# Reading a minibinder's interface with Gar1

The target is Gar1 from Caldisphaera, a protein of the H/ACA RNA-protein complex, and our starting design is a 72-residue minibinder. All structures and binding outcomes here are computed, not measured.

Target sequence: MYNKKGEVLLPVPSNKKLELLGKPRNIIFNYILVNIENKGLKLKINSNVYDSKFNLIGKISDIIGNVNKPYAVVKLSKDKINMNDVFFVEVKRYWNRYHKR

Starting design: MREVTEEEKLELVRLLAELLSAADAGEDVREPAERFLKSLREALGDYEEWRKLAEKYVSNREELREIFESLQ

Co-folded model of the target and the binder:
């Protein structure tokens, strides 16, 4: 399930990869606050979020909180969430000016 | 019971995130807790629904309980 860099290899497009996001903290309405445990991670709004069983659970809606202890806000697309799980976020593997047109 | 709008939900999410972030950083949580609990009360509009939901967020912390009790 992991590549040479410790990245989770899931059924995502070849130009994207999953990075550790963190453990869920709280659900409120149809949103979930997730600890950002990967401090080098550069989160982008609308990035897909997956659980440890490779299920899509939602999308990044915002990053909020103290700069030292921020939370990722995920808008849920599922009703059942395992609060003992760990979540992963889709990030771009490559950036190429040709692809940004 | 009134429906909470998407804008109200997002504001409450923001306030909760700020509260939890302050708590994790060991900062004073009174002001962020007050903001969250007051906004939750306004968004729900129904006192009993507010009380039940708010208990969920204050049960672990004595200072939050004091703030919750003051807002009743």

The binder lays helix 1 across the target's strands. At one end, its Val4, Lys9 and Leu12 gather around the target's Phe29, while its Glu6 reaches the target's Tyr31 and Lys75. In the middle, binder residues Val13, Leu16 and Ala17 cover a hydrophobic patch formed by the target's Ile28, Tyr31, Leu33, Ile64 and Val73. Farther along, the binder's Leu20, Ser21 and Asp24 meet the target's Tyr71 and its neighbours.

Each candidate changes the parent, meaning the best design so far, and is compared with it.

## 1. S59E

Where does S59E stand relative to the parent in binding the target?

Prediction: Ahead. Binder position 59, in helix 3, makes no lasting target contact as serine or glutamate. Elsewhere, the binder's Asp24 gains packing against the target's Tyr71. Glutamate may favor the helix or suit this positively charged target, but direct contacts do not explain the gain. S59E is carried forward.

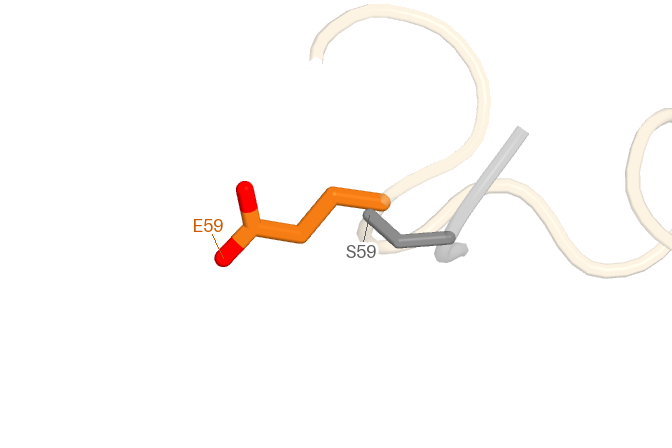
S59E has no target residue near enough to draw; in the close-ups, the old side chain is gray, the new one orange and target residues blue. Dashes in these pictures mark polar contacts in a single prediction; the discussion ignores those that don't recur across predictions.

## 2. L20W and F36N

With L20W and F36N, does the binder become less sticky toward the target?

Prediction: Yes, far less sticky. In helix 1, Trp20 keeps leucine's contacts with the target's Arg25 and Asn26, but trades Tyr71 for Ile28 and Leu33. In helix 2, Asn36 loses phenylalanine's packing on the target's Ile28. Crowding by tryptophan and the loss of a hydrophobic ring could each contribute. The parent stays.

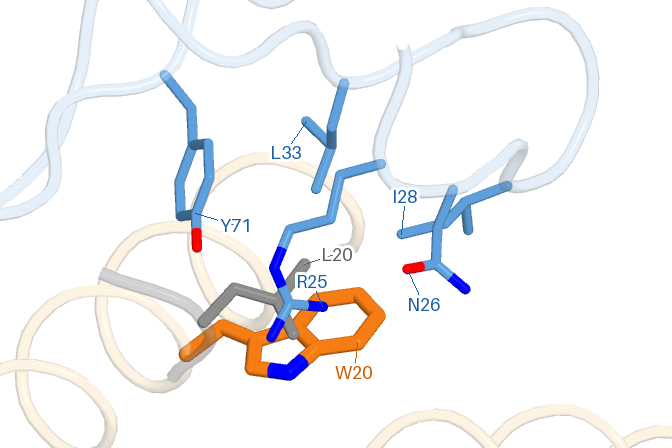
L20W with the target's Arg25, Asn26, Ile28, Leu33 and Tyr71.

## 3. E27S and F36L

Are E27S and F36L harmful or helpful to the complex?

Prediction: Harmful. The binder's loop residue Glu27 hydrogen-bonds to the target's Asn66, which the shorter serine only grazes. Leu36, though hydrophobic, does not keep the contact with the target's Ile28. Both substitutes may lack the necessary reach, and neither is kept.

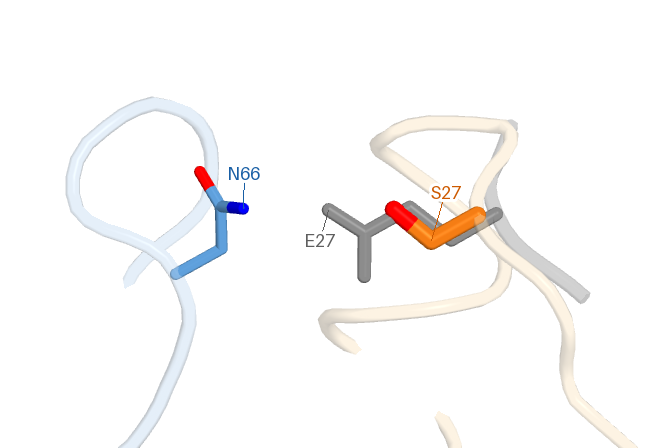
E27S beside the target's Asn66.

## 4. E18A

Is E18A expected to increase affinity for the target?

Prediction: No, it should stay about the same. Glutamate and alanine alike only brush the target's Ile64, so this helix 1 side chain seems to contribute little. Elsewhere, the binder's Arg14 gains a salt bridge to the target's Asp62, while its Glu6 loses a hydrogen bond to the target's Tyr31. We keep the parent.

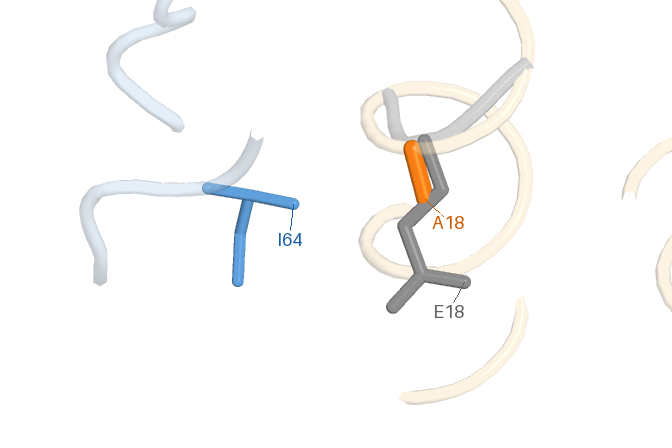
E18A beside the target's Ile64.

## 5. V4W and F36T

Does the candidate with V4W and F36T lose or gain affinity?

Prediction: It loses a great deal. Trp4, in the binder's opening loop, rests on the target's Phe29 just as valine does. Thr36 gives up the target's Ile28, and the binder's Leu16 loses the target's Leu33. Every replacement of Phe36 so far accompanies a setback, which suggests the ring matters, though it never changes alone. Both changes are dropped.

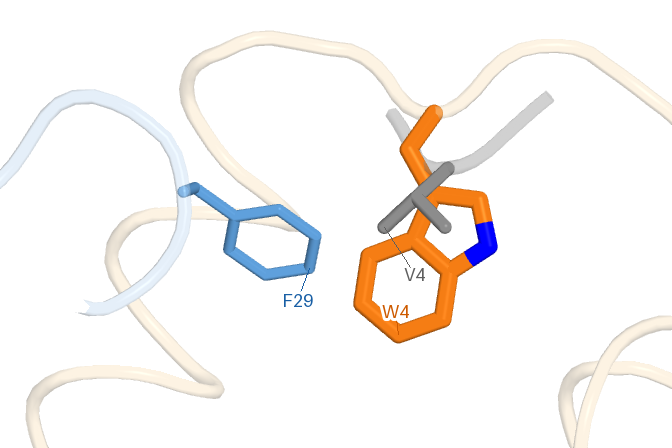
V4W against the target's Phe29.

## 6. R35K and L44Q

Where does the candidate with R35K and L44Q stand against the parent?

Prediction: Behind. Neither helix 2 position touches the target consistently, before or after. The contacts that shift elsewhere also shift with the neutral E18A, so they explain little. Perhaps polar glutamine supports the binder's fold less well than leucine. The parent stands.

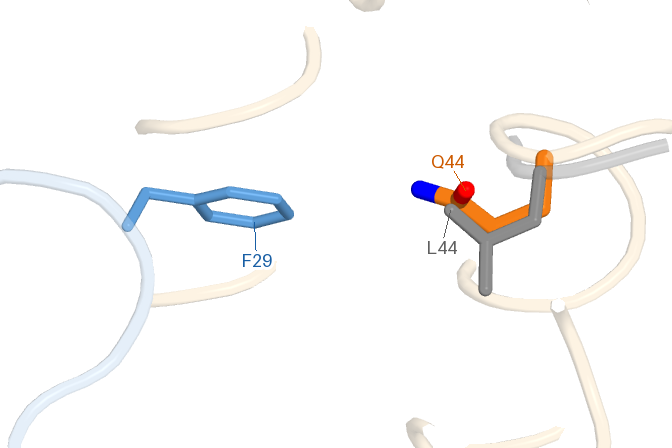
L44Q with the target's Phe29.

## 7. K9R

Does K9R make the binder less sticky?

Prediction: No, about equally sticky. In helix 1, arginine lies against the target's Phe29 as lysine does. Both offer a long, positively charged side chain that can pack on a ring. The change is not adopted.

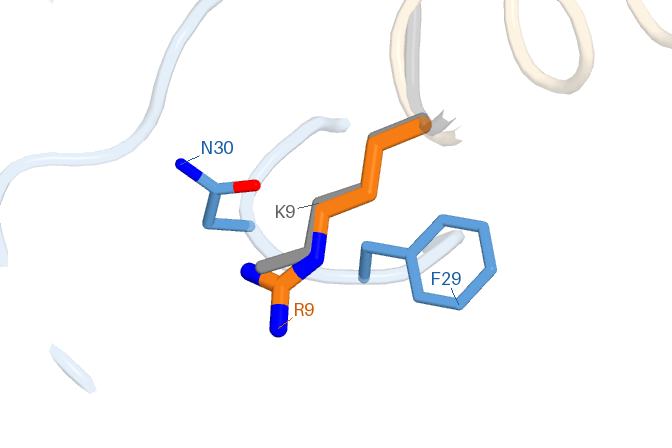
K9R near the target's Phe29 and Asn30.

## 8. A17T and D24R

Do A17T and D24R harm or help the complex?

Prediction: Neither; they are roughly neutral. Thr17 keeps alanine's contact with the target's Ile64 and exchanges Leu33 for Tyr71. Arg24 gives up aspartate's salt bridge to the target's Arg25, but retains the hydrogen bond to Tyr71 and adds one to the backbone of Lys69. These helix 1 gains and losses may cancel. The parent remains.

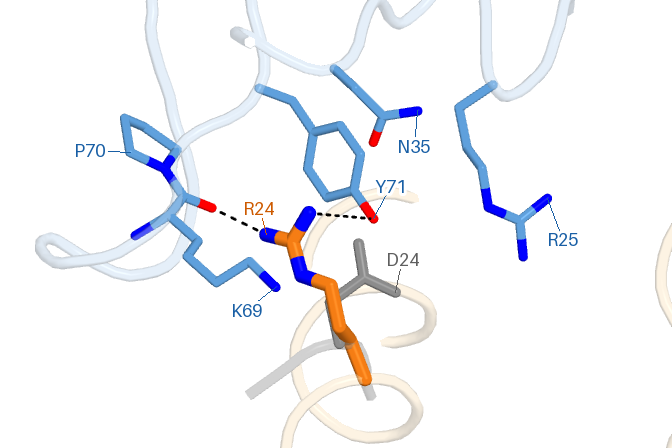
D24R among the target's Arg25, Asn35, Lys69, Pro70 and Tyr71.

## 9. E18Y and R61W

Should we expect E18Y and R61W to increase affinity?

Prediction: No, a decrease is expected. Tyr18 finds no stable partner where glutamate brushes the target's Ile64. Trp61 removes a positive charge from a binder loop near the target's Arg25, but makes no lasting contact itself. Easing that repulsion ought to help, so the contacts leave the result largely unexplained. Neither change is kept.

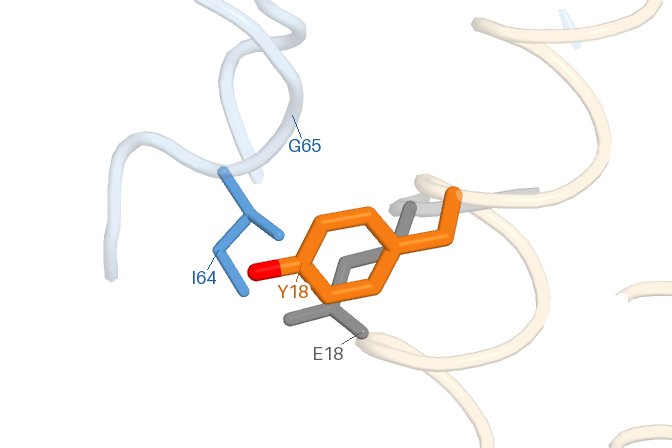
E18Y near the target's Ile64 and Gly65.

## 10. E6V and A25V

With E6V and A25V, is affinity lost or gained?

Prediction: Much is lost, and the candidate has no reliable modelled placement on the target. In the parent, the binder's Glu6 hydrogen-bonds to the target's Tyr31, and its Ala25 sits against the target's Asn66. A valine side chain cannot make that bond and might crowd the alanine's site; its branching also suits a helix less well. These remain guesses, and the parent stays.

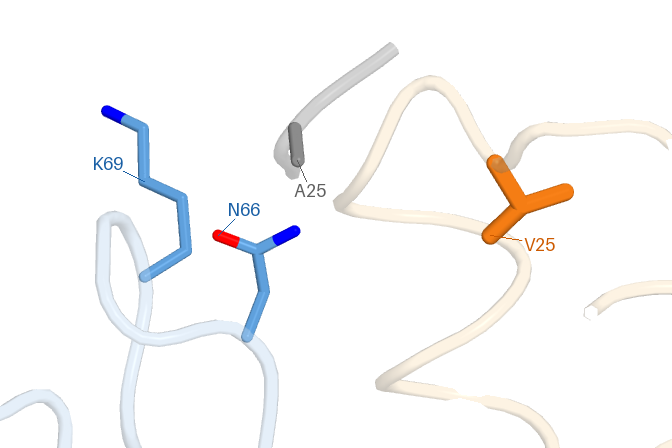
A25V overlaid on the parent's pose, with the target's Asn66 and Lys69.

## 11. D24W and R61D

Where do D24W and R61D place the candidate relative to the parent?

Prediction: Behind it. Asp61 turns a like-charge encounter with the target's Arg25 into a salt bridge. Trp24, however, abandons the target's Arg25 and Tyr71 and lies along the loop at Asn66, Asn68 and Lys69. The binder's Ser21 also loses its bond to that lysine's backbone. The disrupted polar network may outweigh the new charge pair. Both changes are set aside.

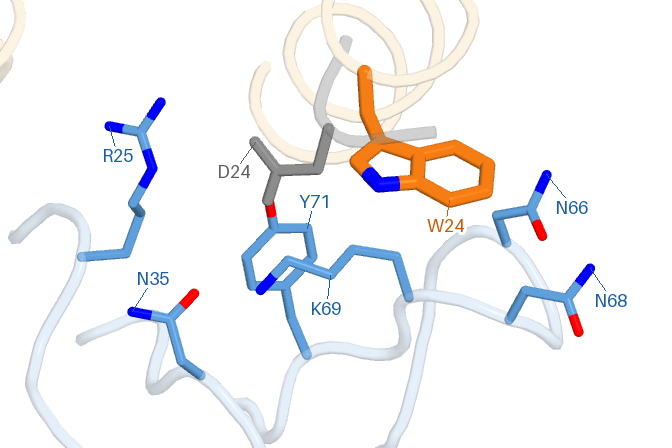
D24W with the target's Arg25, Asn66, Asn68, Lys69 and Tyr71.

## 12. L20I and D24H

Is the binder less sticky with L20I and D24H?

Prediction: Yes, less sticky. Ile20 keeps leucine's partners and adds the target's Leu33. His24 still hydrogen-bonds to the target's Tyr71, but loses packing on that ring and the salt bridge to Arg25. The bridge alone is an incomplete explanation, since the neutral D24R candidate lacks it too; lost packing or isoleucine's branching may contribute. We keep the parent.

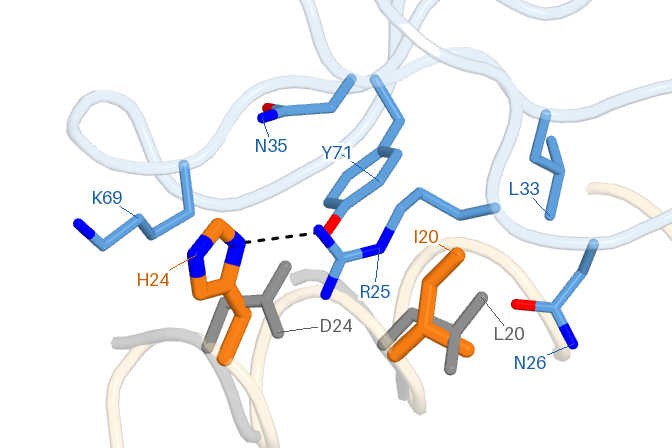
L20I and D24H with the target's Arg25, Asn26, Leu33, Lys69 and Tyr71.

## 13. V13K and D24Y

Are V13K and D24Y harmful or helpful to binding?

Prediction: Very harmful, with no dependable bound arrangement to inspect. The parent's Val13 nestles among the target's Ile28, Tyr31 and Val73, where lysine would plausibly bury a charge. Tyr24 also puts a bulky ring where aspartate pairs with the target's Arg25. Either could be responsible, and neither is retained.

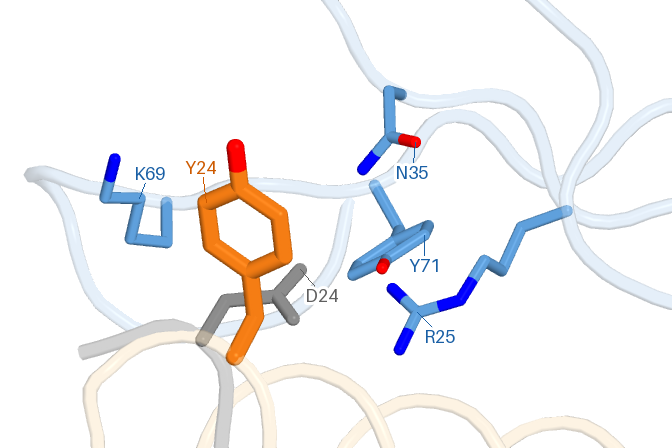
D24Y overlaid on the parent's pose, with the target's Arg25, Asn35, Lys69 and Tyr71.

## 14. L10V and E18Y

Are L10V and E18Y expected to raise affinity?

Prediction: No, little difference is expected. Val10, in helix 1, keeps leucine's contact with the target's Tyr31. Tyr18 this time packs against the target's Ile64 and Gly65, without evident benefit. Its tolerance here casts some suspicion on R61W in candidate 9. The parent is unchanged.

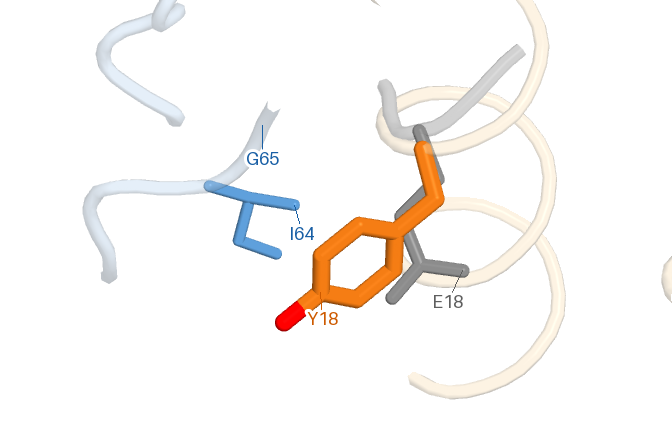
E18Y with the target's Ile64 and Gly65.

## 15. L10R and V13A

Does the candidate with L10R and V13A lose or gain affinity?

Prediction: It gains. Arg10 preserves leucine's packing on the target's Tyr31 while reaching Ser61 with a hydrogen bond and Asp62 with a salt bridge. Ala13 keeps the target's Tyr31 but lets go of Ile28 and Val73. The binder's Glu6 also engages the target's Asn30 and Lys75. Arginine's nonpolar stem and charged tip seem well matched to this site, and alanine may let the helix settle, but their effects cannot be separated. This candidate becomes the parent.

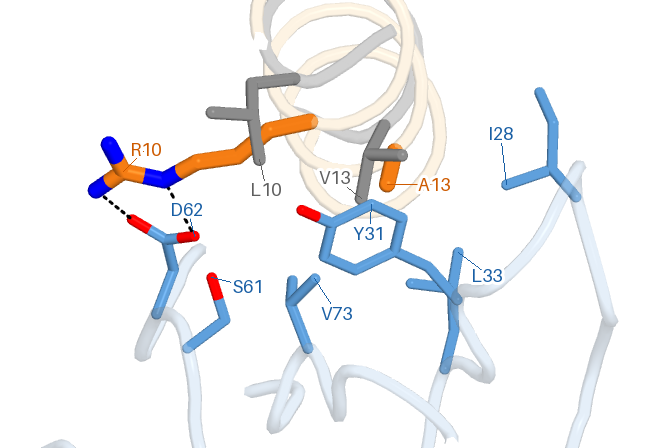
V13A and L10R with the target's Ile28, Tyr31, Leu33, Ser61, Asp62 and Val73.

## 16. L20M and Y57T

How does the candidate with L20M and Y57T stand against the parent?

Prediction: About level. Met20 retains the target's Tyr71 but loses leucine's contacts with Arg25, Asn26 and Leu33. In helix 3, Tyr57 packs on the target's Ile28 and hydrogen-bonds to the backbone of Ile27; Thr57 instead makes a backbone hydrogen bond with Asn26. New packing elsewhere, including the binder's Leu16 on the target's Asn26, may compensate. The parent stays.

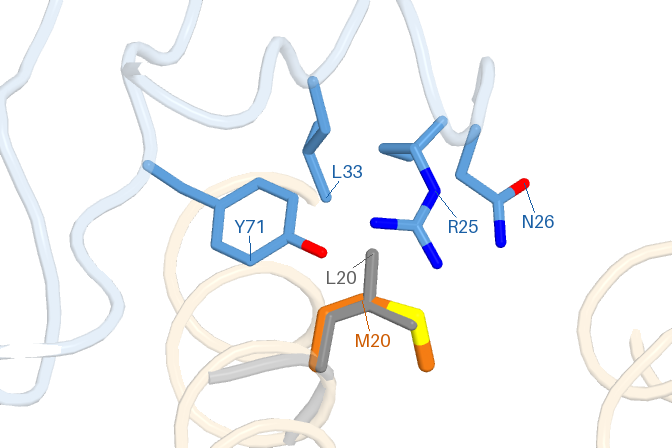
L20M with the target's Arg25, Asn26, Leu33 and Tyr71.

## 17. K9R and L20M

With K9R and L20M, does the binder become less sticky?

Prediction: No, it becomes stickier. Arg9 keeps lysine's contacts with the target's Phe29 and Tyr31. Met20 releases the target's Leu33 but holds Arg25, Asn26 and Tyr71. The binder's Leu16 and Tyr57 gain packing on the target's Asn26, and its Ala25 on the target's Lys69. Flexible methionine may let these neighbours fit better while Tyr57 is present. Still, K9R has been tested alone only in an earlier parent, so neither change gets sole credit. Both are carried forward.

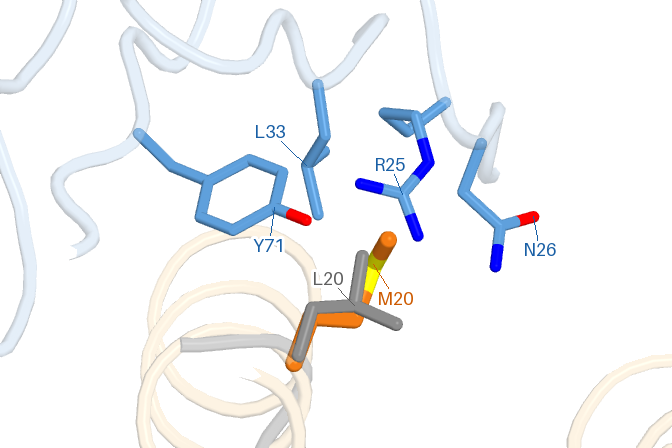
L20M among the target's Arg25, Asn26, Leu33 and Tyr71.

## What this target wants

Candidate 17 is the best design overall, carrying K9R, L10R, V13A, L20M and S59E. It is predicted to bind far better than the start, with a confidently modelled interface.

Final design: MREVTEEERRELARLLAELMSAADAGEDVREPAERFLKSLREALGDYEEWRKLAEKYVENREELREIFESLQ

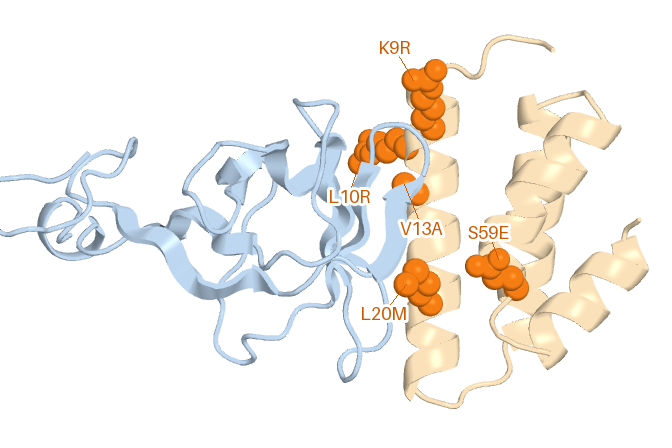
The final complex, with the target pale blue, the binder pale orange and side chains that differ from the start as orange spheres.

The predictions favor a helix with a compact, nonpolar centre: the binder's Ala13, Leu16 and Ala17 over the target's Tyr31, Ile28, Leu33 and Ile64, followed by flexible Met20 against the target's Tyr71. The binder's Val4, Arg9 and Leu12 enclose the target's Phe29, and its aromatic Phe36 and Tyr57 cover the target's Ile28.

Around that centre, they favor matched polar partners. The binder's Arg10 and Arg14 pair with the target's Asp62, its Glu6 with the target's Lys75, and its Asp24 with the target's Arg25 and Tyr71, although arginine at 24 is tolerated alongside A17T. The binder's Ser21 and Glu27 hydrogen-bond to the target loop around Asn66. Glutamate is favored at binder position 59 despite making no steady contact, while position 18 appears permissive.

The predictions discourage replacing the binder's Phe36, putting a charge at 13, placing large rings at 20 or 24, and introducing valines at 6 and 25 together. Each warning comes from paired changes, so it remains an inference about the individual positions.